Side-chain changes in a minibinder against the SVEP1 HYR domain

The target was the HYR domain of mouse Sushi, von Willebrand factor type A, EGF and pentraxin domain-containing protein 1 (SVEP1).

Target sequence: KDVEAPQISCPNDIEAKTGEQQDSANVTWQVPTAKDNSGEKVSVHVHPAFTPPYLFPIGDVAITYTATDSSGNQASCTFYIKVID

Starting minibinder, the first reference: SANLKELIRKFRRYMNRIAAQFIKENPEEAGEVKKIQKQIKRFLRRLAKGELSRADRIAFIRKLERIMAKVSPALSPLLDIFIAALKHLAGLQ

Predicted starting complex, target first:
């Protein structure tokens, strides 16, 4: 029997600006939660290991959340934080 | 251009502040962080002066990626952010 994989959804991509005279942008996002219809505990891992809010410099960073259930089934989502000047 | 030099100055300020905060929280890693900062500052100085070919820029990013693979889990996210910023400043993104 196949075990159903967990479900996880990322927030939308975020574009932020550094403020005038600022070297970074304070970016926040909703940390996704994972759901599994089996009732199993699901762990969620983030790469890179940032927790919101976080100060990002100019640049384009991918954030990936990976949900893993106790059976080892996985699902992932990725969204992007783009900081411009 | 003049815009690039301003962006480099902003990033250096960010890097210095964030690195100092990291060192305060992880003092035994100060030596490694300071070595990485020195290399990035040298790269940025040369980038601002137009002294680096595209191949030179790519090679430096690859060097930082190799360093990132070897550093502690606490330091790795910081390098990820620095590398993303450097790719942007170097026109590699």
């Amino acid at each position: 029997k196949d075990v159903e994989a967990p479900q996880i959804s990322c927030p939308n991509d975020i574009e932020a600006k550094t403020g005038e005279q600022q070297d970074s942008a304070n970016v926040t996002w909703q940390v996704p939660t994972a759901k599994d219809n089996s009732g199993e505990k699901v762990s969620v891992h983030v790469h890179p290991a940032f927790t919101p809010p976080y100060l990002f410099p100019i640049g384009d960073v991918a954030i990936t959340y990976t949900a893993t259930d106790s059976s080892g089934n996985q699902a992932s989502c990725t969204f992007y934080i783009k900081v411009i000047d | 251009s003049a815009n690039l030099k301003e962006l480099i100055r902003k990033f250096r300020r960010y890097m210095n502040r964030i690195a100092a905060q990291f060192i305060k929280e992880n003092p035994e890693e100060a030596g490694e962080v300071k070595k990485i900062q020195k290399q990035i500052k040298r790269f940025l100085r040369r980038l601002a002066k137009g002294e680096l070919s595209r191949a030179d820029r790519i090679a430096f990013i690859r060097k930082l990626e190799r360093i990132m693979a070897k550093v502690s889990p606490a330091l790795s996210p910081l390098l990820d952010i620095f590398i993303a910023a450097l790719k942007h400043l170097a026109g590699l993104q």

All structures and binding effects described here were computed, and none was tested at the bench.

The first candidate combined Tyr14Ile, Ile81Tyr and Gln93Tyr, and was predicted to diminish binding sharply. In the reference, Tyr14 on the binder's first helix lay against target Asp23, Ser24, Leu55 and Pro57 and hydrogen-bonded to the Leu55 backbone. Ile81, on the fourth helix, met a hydrophobic target patch of Phe50, Tyr54, Phe56 and Pro57. The candidate could not be placed reliably, perhaps because both sites were disturbed.

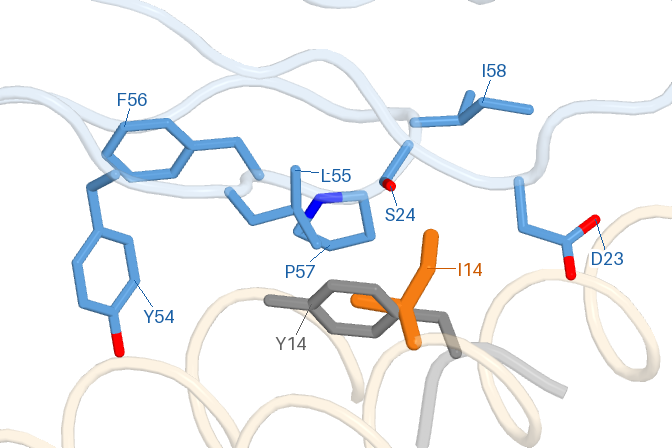
Tyr14Ile, with the old side chain gray, the new one orange, and target residues including Asp23, Leu55 and Pro57 blue. Only one of the repeated predictions is pictured each time, with dashes for its possible hydrogen bonds; only those that persist from model to model count as bonds in the text.

Arg13Asn with Ile81Val was predicted to be neutral. Binder position 13 only grazed the target either way. Valine lost target Tyr54 but kept Phe50, Phe56 and Pro57, suggesting that this patch tolerated a smaller hydrophobic partner.

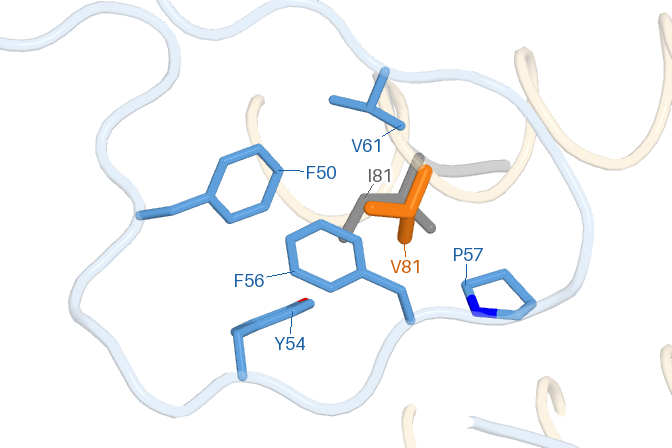
Ile81Val beside target Phe50, Tyr54, Phe56 and Pro57.

Pairing Phe11Val with Ile81Phe was expected to reduce affinity greatly. Both original residues had touched target Pro57, and no dependable binding arrangement emerged without them. A ring at 81 may have crowded the patch, though shrinking Phe11 could also have been responsible.

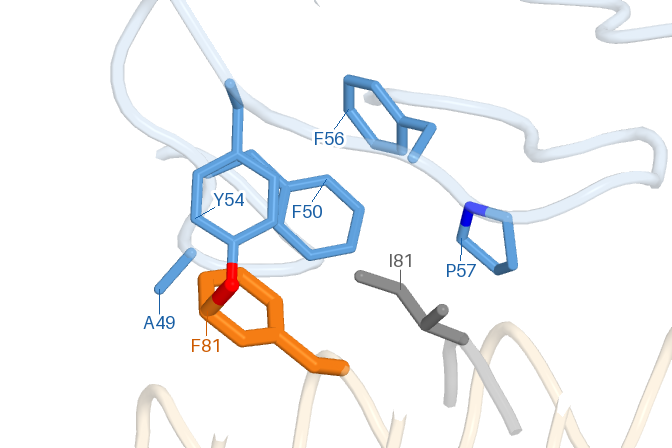
Ile81Phe with target Phe50, Tyr54, Phe56 and Pro57.

Next came Arg13Tyr and Asp80Val, together predicted to boost binding. Position 13 stayed peripheral, while valine rested on target Pro48 as aspartate had, and binder Lys10 gained a hydrogen bond to the target's Gln22 backbone. Removing a charge beside a nonpolar ring plausibly helped, although neither substitution was tested alone. This candidate became the reference.

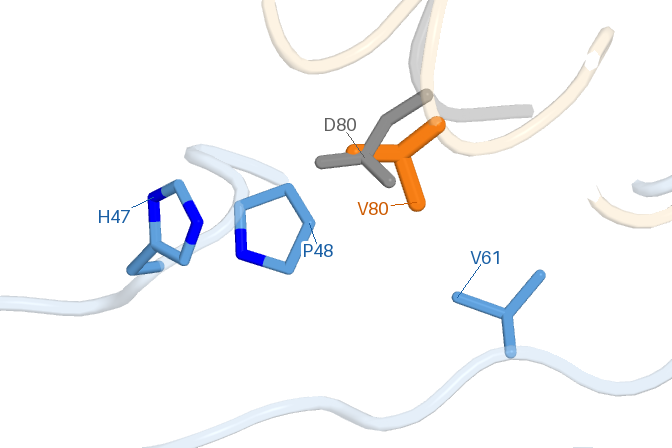
Asp80Val near target His47, Pro48 and Val61.

The combination of Tyr14Ile, Arg17Tyr and His88Leu was predicted to be strongly deleterious. Besides the tyrosine's contacts, the reference had a salt bridge from Arg17 to target Asp23, and its His88 leaned on target Ile58. The new complex was too uncertain to show which change mattered most.

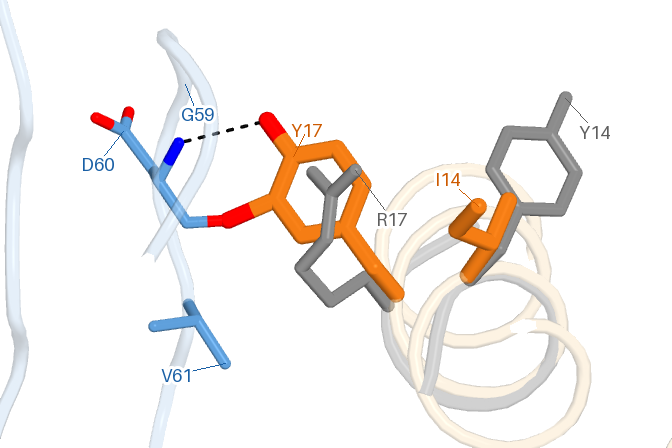
Tyr14Ile and Arg17Tyr, with the old binder laid onto the new pose, and target Gly59, Asp60 and Val61.

Asn3Arg plus Pro77Val was expected to leave affinity about the same. Arginine reached target Asp85 with a salt bridge and a hydrogen bond to its backbone, where asparagine had made no lasting contact. Valine kept target Ala49 and Phe50 but gave up Pro48, and binder Lys10 came away from target Asp23. Gains and losses may have cancelled.

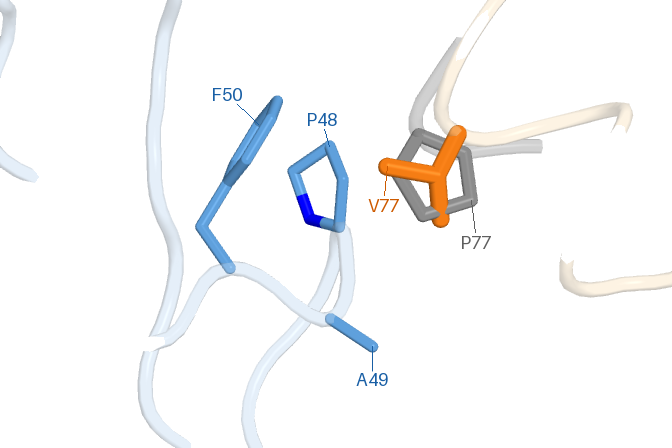
Pro77Val beside target Pro48, Ala49 and Phe50.

A candidate carrying Ala2His and Tyr14Ile was predicted to diminish binding severely. Histidine added a hydrogen bond to target Asp85. Isoleucine still touched target Asp23, Ser24 and Leu55, but the Pro57 contact and the hydrogen bonds to Asp23 and Leu55 disappeared. Since isoleucine is shorter and has no hydroxyl, tyrosine's reach and polar tip probably both mattered.

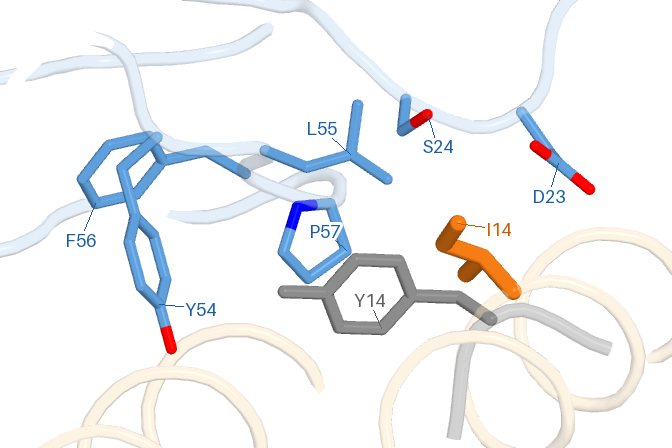
Tyr14Ile among target Asp23, Ser24, Leu55 and Pro57.

Ser1Asp together with Lys10Arg was expected to reduce affinity. Position 1 had no stable partner before or after. Arginine preserved the salt bridge to target Asp85 and added contact with Gln21, but lost lysine's hydrogen bond to the Gln22 backbone. Either substitution could have carried the cost.

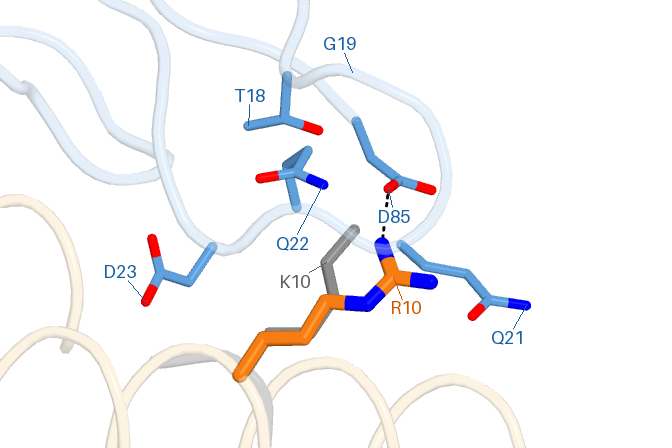
Lys10Arg with target Gln21, Gln22, Asp23 and Asp85.

On the binder, Ala85Trp and Gln93Asn were jointly predicted to be highly deleterious. The alanine had just brushed target Pro57, Ile58 and Gly59, and the terminal glutamine had made only glancing contact. No reliable complex was obtained, possibly because tryptophan's large ring had no room there.

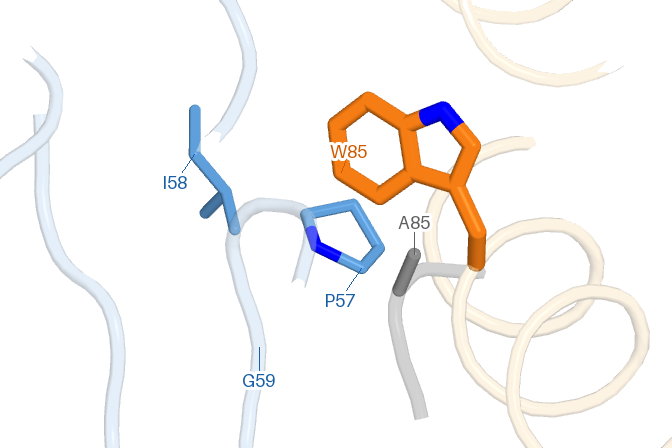
Ala85Trp facing target Pro57, Ile58 and Gly59.

Introducing Lys10Ser and Gln93Val was predicted to diminish binding. Short, uncharged serine lost the salt bridge to target Asp85 and the hydrogen bond to Gln22, while valine gave up only faint contacts. The likelier cause was the loss of a long, positive side chain in an acidic neighborhood.

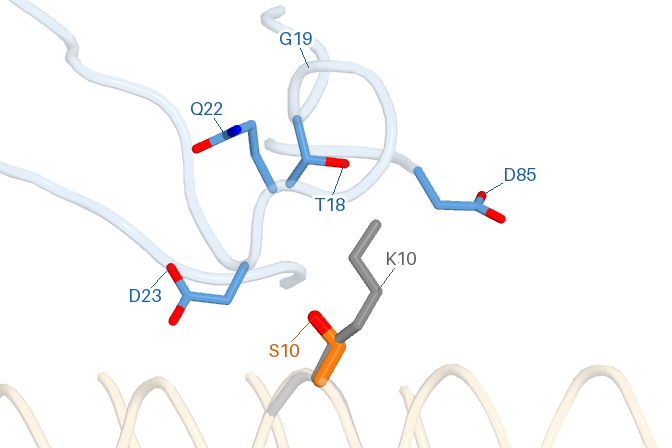
Lys10Ser near target Gln22, Asp23 and Asp85.

Ala48Glu with Ala85Gln was expected to reduce affinity steeply. Binder position 48 stayed out of contact. Glutamine met target Pro57 and hydrogen-bonded to the Ile58 backbone, but despite gains elsewhere, binder Leu7, Lys10 and Phe11 each lost an interaction. As with tryptophan, extra bulk at 85 may have unsettled the fit.

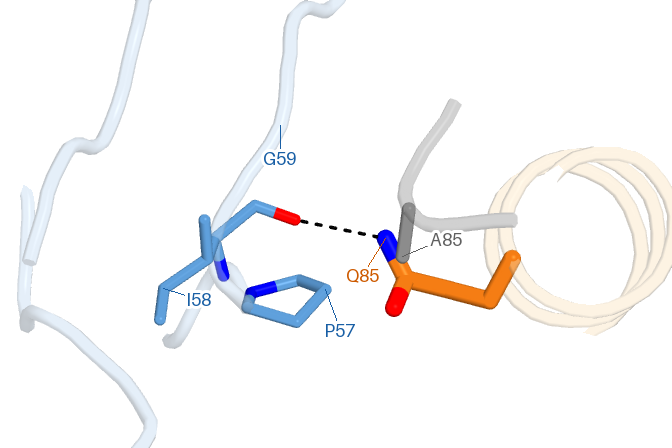
Ala85Gln beside target Pro57, Ile58 and Gly59.

Lys10Arg returned alongside Ala84Ser, and the pair was predicted to be neutral. Arginine again kept target Asp85 and lost the Gln22 bond. Serine added a hydrogen bond to the target's Asp60 backbone, while binder Tyr14 lost its backbone bond to target Asp23. Serine may have offset a cost of arginine, or arginine may have cost little to begin with.

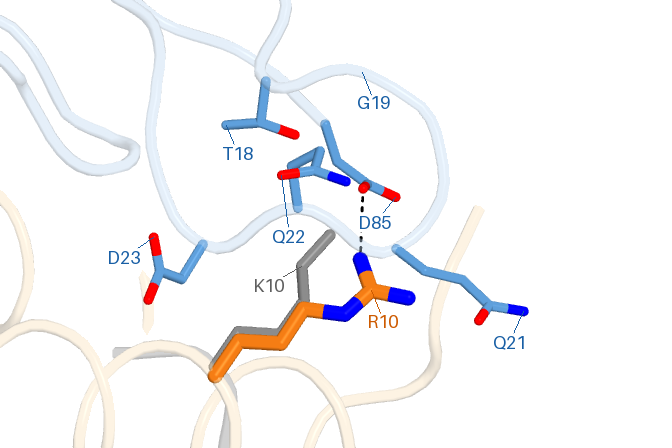
Lys10Arg among target Gln21, Gln22, Asp23 and Asp85.

Tyr13Arg, Pro77Val and Ile81Pro were together predicted to be beneficial. The restored Arg13 remained marginal. Val77 touched target Ala49 and Phe50 but no longer Pro48, and Pro81 kept target Phe50 and Pro57 while releasing Tyr54 and Phe56. Meanwhile, binder Val80 gained target Phe50 and Val61, and binder Arg17 hydrogen-bonded to target Ser24. Proline often bends a helix, so relocating it may have reseated the fourth helix, but no single substitution could be credited. All were carried into the new reference.

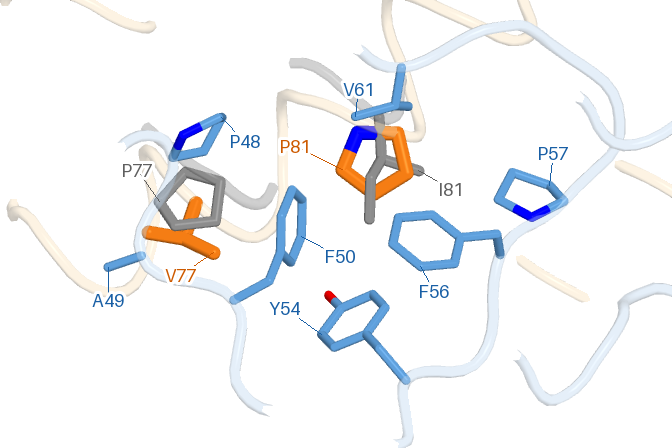
Ile81Pro and Pro77Val with target Ala49, Phe50, Phe56 and Pro57.

Adding Asn3Arg and Glu6Arg was expected to make little difference to affinity. Both positions went from having no consistent partner to forming salt bridges with target Asp85. Binder Lys10 already paired with that aspartate, so further positive charges perhaps had little to add.

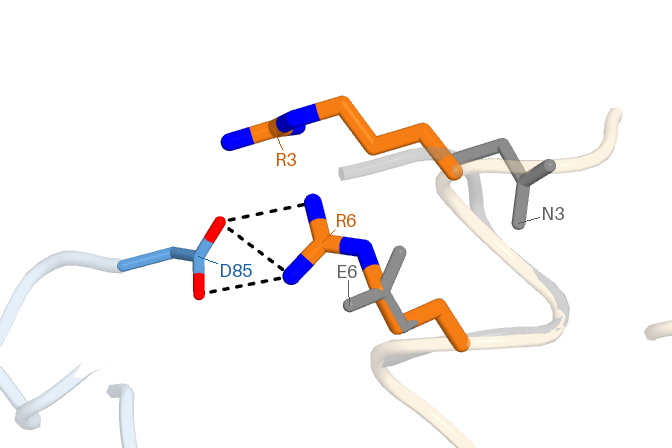
Asn3Arg and Glu6Arg around target Asp85.

Lys10Asp combined with Val77Glu was predicted to diminish binding drastically. Aspartate lost the bridge to target Asp85 and lay against the like-charged Asp23. Glutamate hydrogen-bonded to the target's Ala49 backbone but left Phe50, and binder Val80 lost target Phe50 and Val61. Both charge repulsion and poorer hydrophobic packing probably contributed.

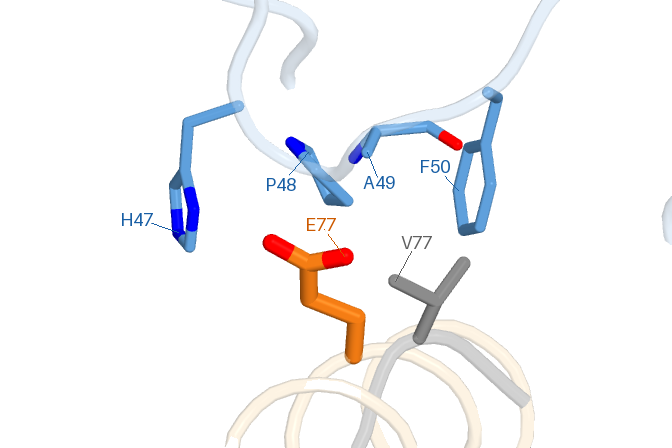
Val77Glu near target Pro48, Ala49 and Phe50.

Glu6Arg with Ser76Glu was expected to enhance affinity slightly. Arg6 again bridged to target Asp85, and Glu76 lay against target His47 and hydrogen-bonded to it, where serine had lacked a steady partner. Binder Val77 and Pro81 picked up target Tyr54 and Phe56, respectively, though binder Leu7 lost target Ile58. The histidine contact was a plausible source of the small gain, but it was not isolated. Both substitutions were kept.

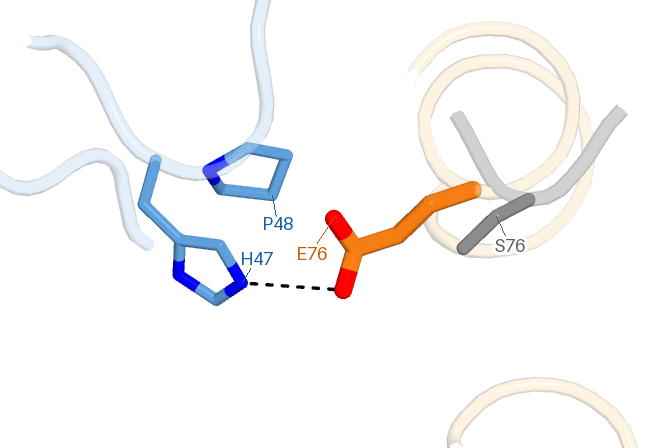
Ser76Glu beside target His47 and Pro48.

That candidate was the best overall. It differed from the start by Glu6Arg, Ser76Glu, Pro77Val, Asp80Val and Ile81Pro, which together were predicted to boost binding greatly, with a confidently modeled interface.

Final sequence: SANLKRLIRKFRRYMNRIAAQFIKENPEEAGEVKKIQKQIKRFLRRLAKGELSRADRIAFIRKLERIMAKVSPALEVLLVPFIAALKHLAGLQ

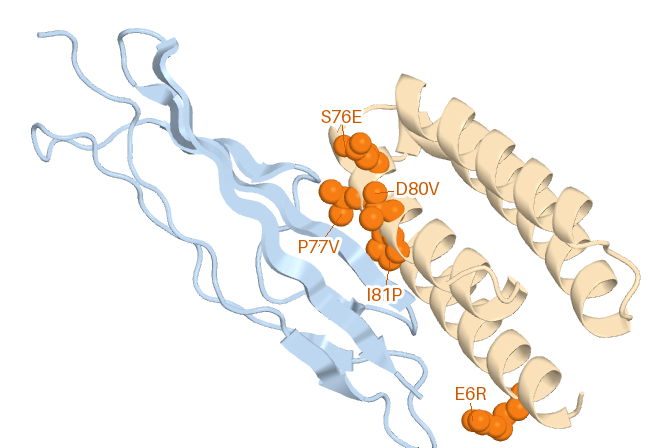
The whole final complex, with the target pale blue, the binder pale orange, and side chains that differ from the start as orange spheres.

So what did this target want from a binder? On the first helix, the predictions favored tyrosine at 14, spanning target Asp23 to Pro57 and bonding to the Leu55 backbone, with binder Phe11 alongside. They also favored positive side chains facing the target's acids: lysine at 10 for Asp85 and arginine at 17 for Asp23. Arginine at 6 was accommodated, but piling charges around target Asp85 brought no clear advantage.

On the fourth helix, they favored compact nonpolar residues over the target surface around Pro48, Phe50 and Pro57, best seen with valines at 77 and 80 and proline at 81. Alanine suited position 85, and glutamate at 76 offered a possible small bonus at target His47. The predictions argued against isoleucine at 14, serine or aspartate at 10, glutamate at 77, aromatic rings at 81 and larger residues at 85, although each of these was seen only in company with other substitutions.